Mutating a nanobody against a phage protein

The target is a phage protein, or possibly one domain of it: MKIKIEKEMNLPELIQWAWDNPKLSGNKRFYSNDVERNCCVTFDVDSILCNVTGYVSINDKFTVQEEI

The starting binder is a 122-residue nanobody (VHH): QVQLQESGGGLVQAGGSLRLSCAASGTIFIINIMGWYRQAPGKEREFVATINNDRKTRYADSVKGRFTISRDNAKNTVYLQMNSLKPEDTAVYYCAVLAIILGEEDGLKNYWGQGTQVTVSS

The two are predicted to dock like this:
């Protein structure tokens, strides 16, 4: 049985998580938890290079789901 | 703000080897991922290899077993050892990095080099 949990991550942690979880990070949009910011990060499933829509700050936080 | 300098391209016979290097410089907080892409004439740019901070690697299927990516974090430099080269490996090879920059607008950005030509003759 798999259980989903949520983790909050800063930008370096999100990039590391995307590298470690390419099937989960590919083709997904990651939005800053700050609702006033209009920014979005996506990752290439193969290379884990990314695209940014809007401006991403090192202080932004992102919520991701993991399965246990 | 980040400059990438590629070197090591050239002309080589099929079956030969080349080693590409790419040094990153500038105002950089963290270089998370370094890698190589290539583009042959008339084709889209394609992924070749990437390496993360922990030196874990990813390769395109077309180069597995022949190409090896490595990095020297002290020099902010990534290498691509290309062995058993084939004419279909002929392309402009681009260094790419994913970096976090402290500064004004963008905290996270992909940076690309100018490219280095690799030509493999049959």
């Amino acid at each position: 049985m798999k259980i989903k949990i949520e983790k909050e991550m800063n930008l370096p942690e999100l990039i590391q998580w995307a590298w470690d979880n390419p099937k989960l990070s590919g083709n997904k949009r990651f939005y800053s938890n700050d609702v006033e910011r209009n920014c979005c990060v996506t990752f290439d499933v193969d290379s884990i290079l990314c695209n940014v829509t809007g401006y991403v700050s090192i202080n932004d936080k992102f919520t991701v789901q993991e399965e246990i | 703000q980040v400059q990438l300098q590629e070197s090591g391209g050239g002309l080589v016979q099929a079956g030969g080897s080349l080693r590409l290097s790419c040094a990153a410089s500038g105002t950089i907080f963290i270089i998370n991922i370094m890698g190589w892409y290539r583009q042959a004439p008339g084709k889209e740019r394609e992924f070749v290899a990437t390496i993360n901070n922990d030196r874990k690697t990813r390769y395109a299927d077309s180069v597995k077993g022949r190409f090896t990516i490595s990095r020297d974090n002290a020099k902010n430099t990534v290498y691509l050892q290309m062995n058993s080269l084939k004419p279909e490996d002929t392309a402009v090879y681009y260094c790419a990095v994913l970096a976090i920059i402290l500064g004004e607008e963008d905290g996270l950005k992909n940076y690309w080099g100018q490219g280095t030509q690799v030509t493999v003759s049959s």

Positions are numbered sequentially along each chain, not by an antibody scheme. The target site includes a helical face bearing L11, I15, Q16 and W19, a loop leading through I48 and L49 into the strand at C50, and another loop from Y55 to I58. The binder meets it with all three CDR loops and some framework residues. All structures and binding effects here are computed estimates that no experiment has tested. Each design is built on the current lead, initially the starting sequence, and compared with it.

What happens if the binder's CDR3 changes from L to M at position 108?

Prediction: The mutation is expected to hurt. The leucine nestles among target L11, I15, C50 and V52, whereas the methionine design yields no reliable model of the complex. Both side chains are hydrophobic, so this patch may prefer a compact, branched shape to a longer, flexible one. Leucine stays.

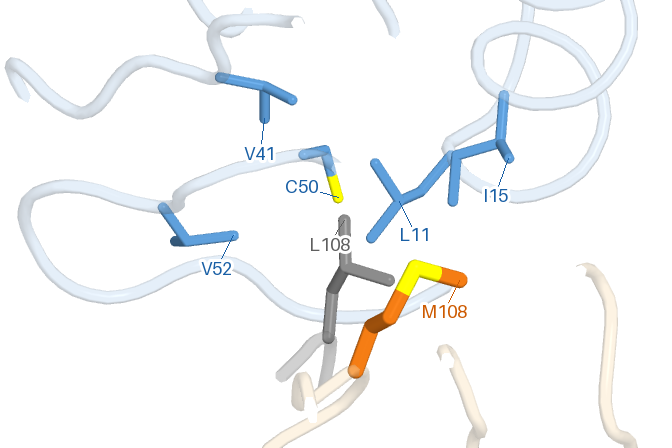
L to M at position 108 near target L11, I15, C50 and V52, with the old side chain gray, the new one orange and target residues blue. Each close-up shows one of several predicted models, with close polar atoms joined by dashes; the text counts only contacts that most of the models share.

What follows from D to E at position 54 in CDR2, with E to G at position 104 and D to G at position 106 in CDR3?

Prediction: Together they are predicted to be beneficial. Binder residue 54 still only grazes target Q16, and residue 104 makes no lasting contact in either form. The aspartate at 106 brushes target Y55 and V56, while the glycine hydrogen-bonds through its backbone to Y55. Binder L108 gains contact with target V41 and a backbone hydrogen bond to V56, and binder I33 reaches target L49. The glycines may let CDR3 settle closer, though no single mutation can be credited. This becomes the current lead.

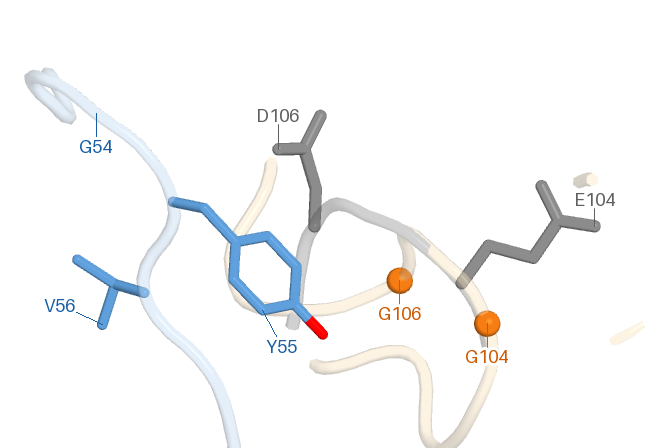
D to G at position 106 and E to G at position 104, with target G54, Y55 and V56.

How does the binder fare with N to S at position 53, K to R at position 56 and G to T at position 107?

Prediction: This set is expected to hurt and is dropped. Binder residue 53 has no steady contact either way. R56 keeps the lysine's contact with target W19 and adds a salt bridge to D20, while T107, like glycine, skims the target's Y55 loop. Binder E105 gains bonds to target R37 and I58, but binder I100, G106 and L108 lose their respective contacts with target I15, Y55 and V41. That rearrangement of CDR3 may outweigh the new salt bridges.

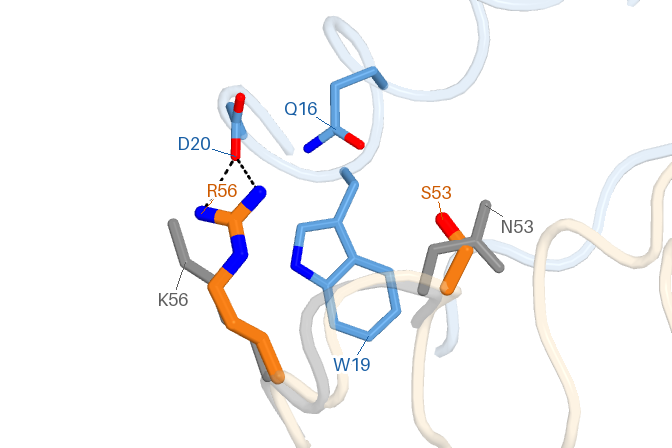
K to R at position 56 and N to S at position 53, with target Q16, W19 and D20.

What is the effect of L to I at position 98, near the start of CDR3?

Prediction: The swap is predicted to be deleterious. Leucine touches target I15 and C50, whereas isoleucine touches L49 and C50. Binder I33 shifts from target L49 to I15, and binder G106 loses its hydrogen bond to target Y55. Branching closer to the backbone may be enough to disturb the neighboring packing. The current lead keeps leucine.

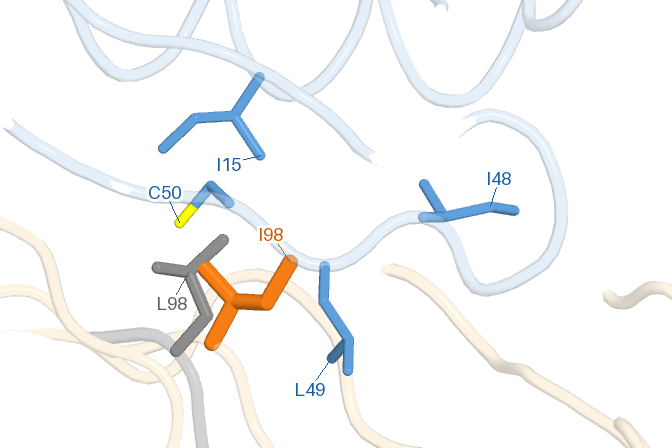
L to I at position 98, with target I15, I48, L49 and C50.

What about I to F at position 33 in CDR1, paired with L to Y at position 108?

Prediction: The pair is expected to hurt badly and is discarded. In the current lead, I33 lies against target W19, I48 and L49, while L108 fills the patch formed by target L11, V41, C50 and V52. The mutant cannot be placed with confidence. Aromatic rings may be too bulky for these spaces, although either mutation could be responsible.

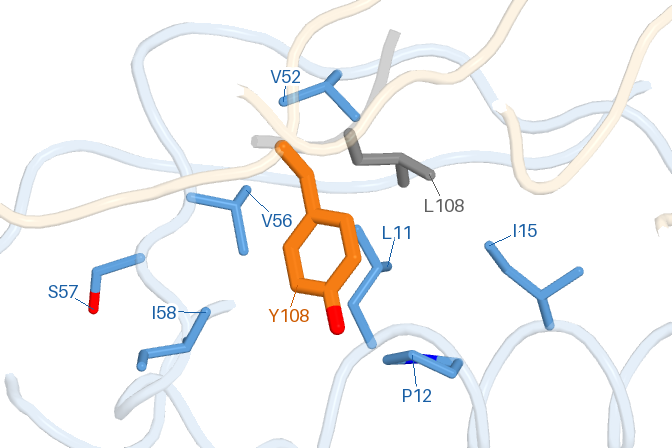
L to Y at position 108, with target L11, P12, I15, V52 and V56 to I58.

How does R to K at position 58 in CDR2 affect the design?

Prediction: This mutation is expected to hurt, so arginine remains. It hydrogen-bonds to the backbone of target W19 and rests against W19, P22 and I48. Lysine keeps the W19 interactions and adds a hydrogen bond to the D46 backbone, but leaves P22 and I48. Binder T50 picks up target I48, while binder F47 loses target D46 and S47, and binder I33 loses target L49. In these surroundings, the lost packing seems to cost more than the new bond returns.

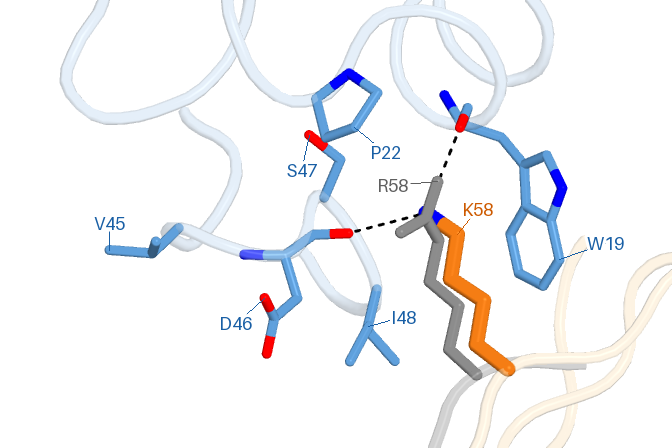
R to K at position 58, with target W19, P22 and V45 to I48.

What does G to M at position 107 do?

Prediction: It is predicted to be deleterious and is not kept. The glycine sits lightly against target Y55, V56 and S57, and with methionine no dependable binding arrangement emerges. CDR3 may need glycine's small size or backbone freedom here, which would also fit the earlier design containing T107.

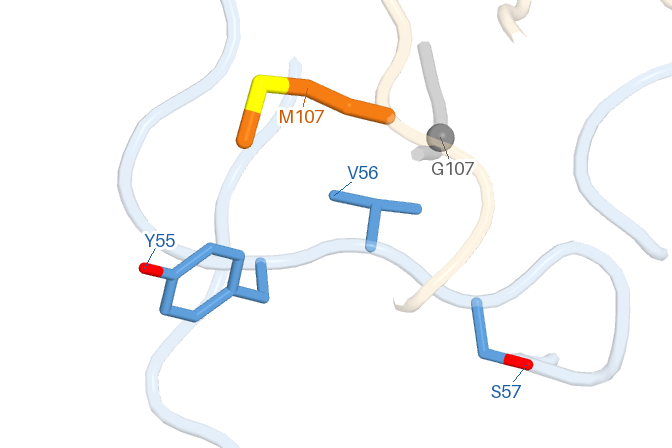
G to M at position 107, with target Y55, V56 and S57.

What comes of combining T to V at position 57, G to M at position 104 and N to M at position 110?

Prediction: The result is predicted to be strongly deleterious, leaving the current lead unchanged. Binder T57 only brushes target W19 and G104 has no steady partner, but N110 hydrogen-bonds to the backbone of target C50. Methionine's side chain cannot donate that bond, which is one possible cause. With three mutations and no trustworthy model of the complex, the cause stays open.

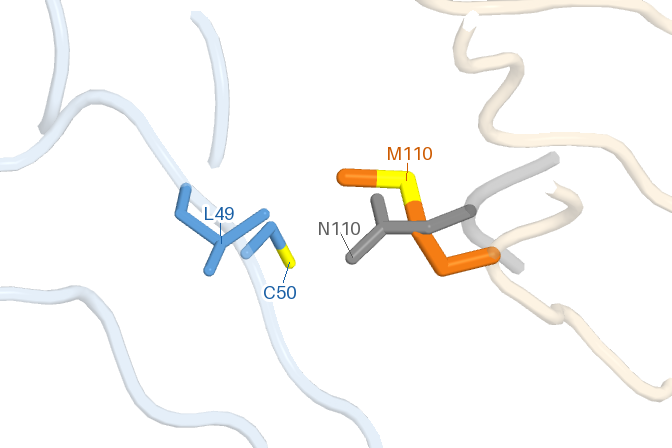
N to M at position 110, with target L49 and C50.

How does the binder respond to R to Y at position 58?

Prediction: Tyrosine is expected to hurt severely and is rejected. The arginine reaches between target W19, P22 and I48 to bond with the W19 backbone, and the mutant has no convincing placement on the target. A rigid, uncharged ring is probably a poor substitute for a flexible chain with a hydrogen-bond donor at its tip.

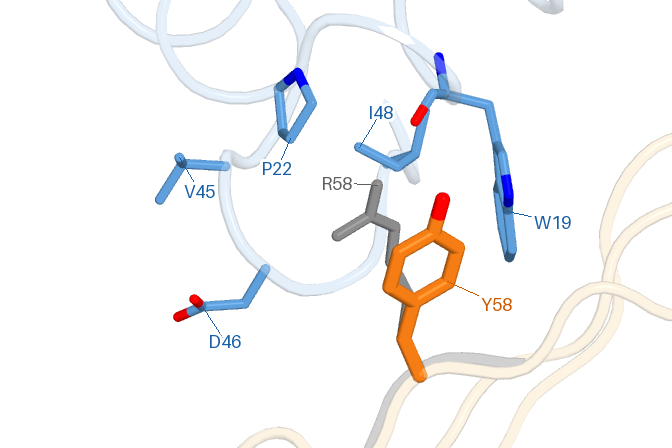
R to Y at position 58, overlaid on the current lead's pose, with target W19, P22, V45, D46 and I48.

What if T to A at position 50 accompanies R to K at position 58, both in CDR2?

Prediction: This combination is expected to help and becomes the current lead. Threonine touches target S47 and hydrogen-bonds to its backbone, whereas alanine sits against target W19 and I48. K58 bonds to the backbones of target W19 and D46, giving up arginine's P22 contact but now retaining I48. Binder F47 moves from target D46 to I48, binder K56 forms a salt bridge with target D20, and binder N110 gains target L49, although binder I33 and Y37 each lose some packing. Since lysine alone is predicted to hurt, alanine makes the difference, perhaps by leaving room for target I48 to settle in.

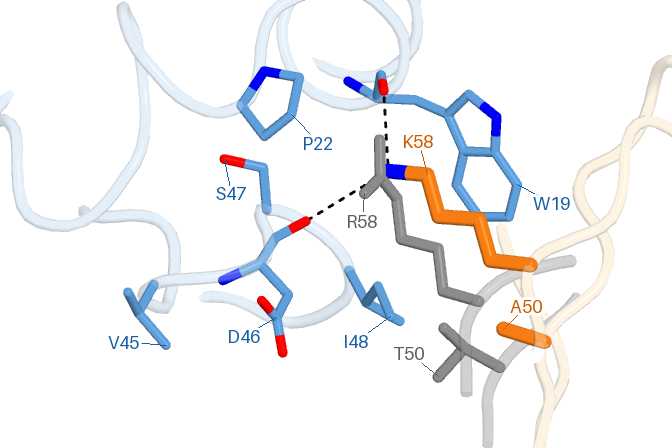
R to K at position 58 and T to A at position 50, with target W19, P22 and V45 to I48.

What is the outcome of N to R at position 110, at the end of CDR3?

Prediction: Arginine is predicted to be beneficial and is carried forward. It keeps asparagine's contact with target L49 and trades the C50 backbone bond for a hydrogen bond to N51 and a salt bridge to D44. Binder I33 gains target I15, while binder L108 loses target C50. A long, positive side chain seems suited to lying across L49 and reaching the polar groups beyond.

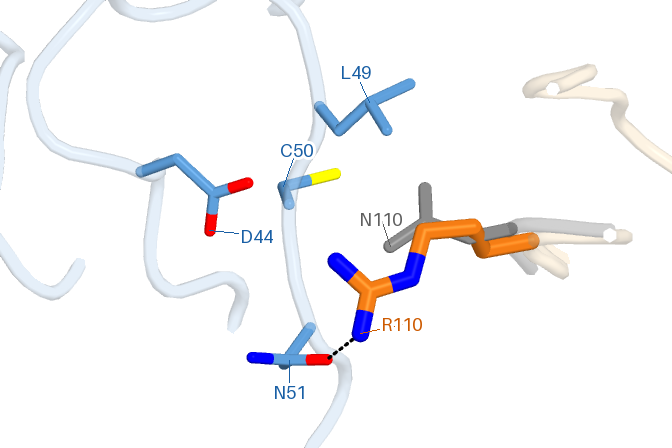
N to R at position 110, with target D44, L49, C50 and N51.

How do A to G at position 50, T to F at position 57 and L to N at position 98 play out together?

Prediction: They are expected to hurt greatly, and none is retained. No credible complex is obtained. Glycine removes the methyl group that meets target W19 and I48, phenylalanine adds bulk where threonine only grazes W19, and asparagine puts a polar group where leucine meets target I15 and C50. Lost hydrophobic packing is a plausible explanation, but the effects cannot be separated.

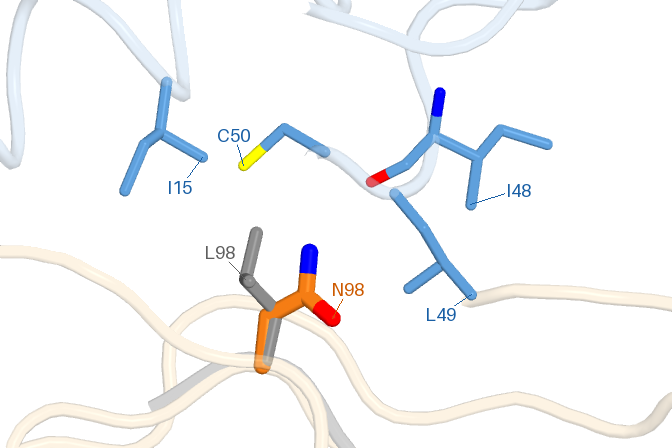
L to N at position 98, overlaid on the current lead's pose, with target I15, I48, L49 and C50.

What happens with E to Y at position 54?

Prediction: The mutation is predicted to be neutral, and the current lead keeps glutamate. Tyrosine lies more fully against target Q16, which glutamate only skims. This position is probably peripheral enough that extra contact matters little.

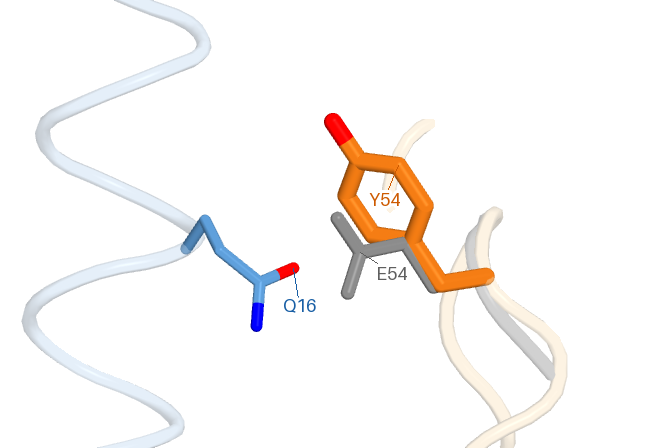
E to Y at position 54, with target Q16.

What is the effect of K to R at position 58 in the current lead?

Prediction: The reversal is predicted to be strongly deleterious, so lysine stays. Arginine preserves the interactions with target W19 and I48 and bonds to the D46 backbone, and binder L108 regains target C50. These contacts do not explain the drop. The preference at 58 appears to depend on context: arginine is favored alongside binder T50, and lysine in this design with A50.

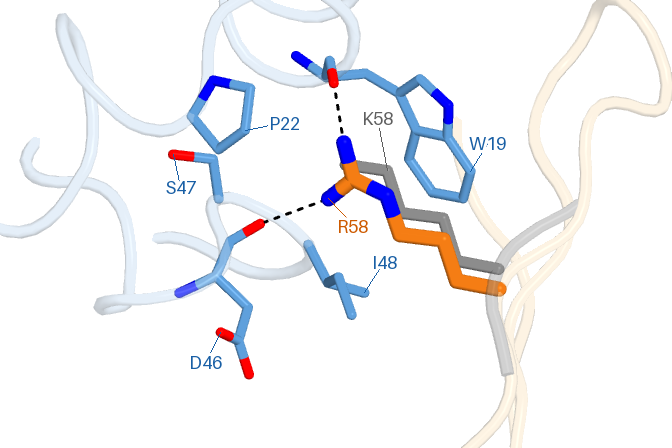
K to R at position 58, with target W19, P22, D46, S47 and I48.

How does a design with N to Y at position 52, K to V at position 56 and G to I at position 107 compare?

Prediction: It is expected to hurt substantially and is set aside, with no reliable pose to inspect. In the current lead, N52 and K56 both flank target W19, with N52 hydrogen-bonding to target Q16 and K56 pairing with D20. Valine cannot form that salt bridge, tyrosine may crowd the helix, and isoleucine adds bulk beside the target's Y55 loop. Any of these could contribute.

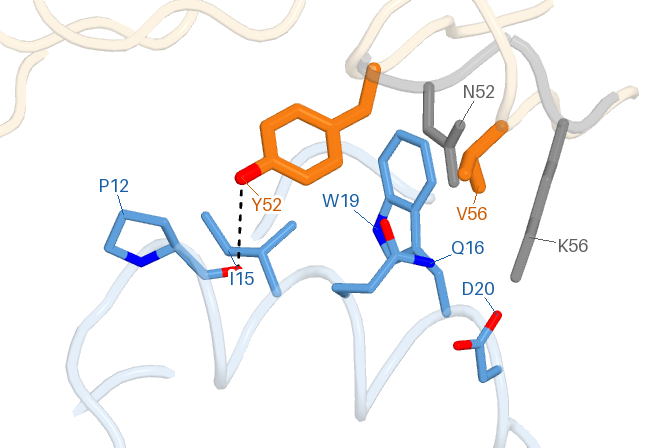
N to Y at position 52 and K to V at position 56, with target P12, I15, Q16, W19 and D20.

What does R to K at position 110 do?

Prediction: Lysine is expected to help and is adopted. It gives up the salt bridge to target D44, keeps the L49 contact and N51 hydrogen bond, and restores the C50 backbone bond that asparagine makes. Engaging the strand at both C50 and N51 may be worth more than reaching D44.

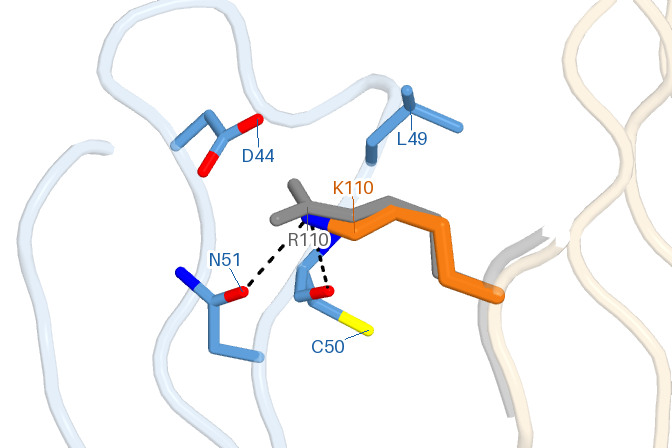
R to K at position 110, with target D44, L49, C50 and N51.

That design is the best overall: QVQLQESGGGLVQAGGSLRLSCAASGTIFIINIMGWYRQAPGKEREFVAAINNERKTKYADSVKGRFTISRDNAKNTVYLQMNSLKPEDTAVYYCAVLAIILGGEGGLKKYWGQGTQVTVSS

It carries A50, E54, K58, G104, G106 and K110. Its modeled interface is confident, and it is predicted to bind far better than the starting nanobody.

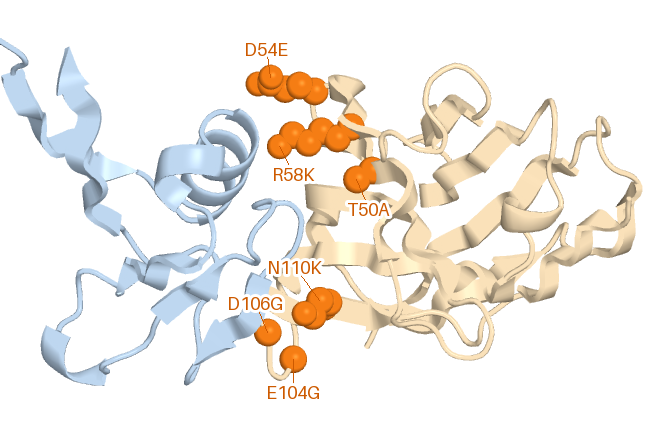
The final complex, with the target pale blue, the binder pale orange and side chains that differ from the start as orange spheres.

The predictions favor a binder that covers this target's hydrophobic surface with closely fitting aliphatic side chains. Binder L108 meets target L11, I15, V41 and V52, binder L98 meets target I15 and C50, and binder I100 and L102 cover target I58. Around target W19 and I48, the favored arrangement is binder I33 with a small A50 and K58, the last two chosen as a pair. Polar contacts border this core: binder N52 with target Q16, binder K56 with target D20, and binder 110, preferably lysine, with target C50 and N51. Glycine is favored at binder 107, and glycines at 104 and 106 belong to a beneficial set, while position 54 tolerates glutamate or tyrosine.

The predictions argue against reshaping the leucines at 98 and 108, adding bulk at 107, or placing tyrosine at 58. They also caution against choosing a mutation just for an added salt bridge or hydrogen bond, since the fit of the surrounding residues appears to matter as much.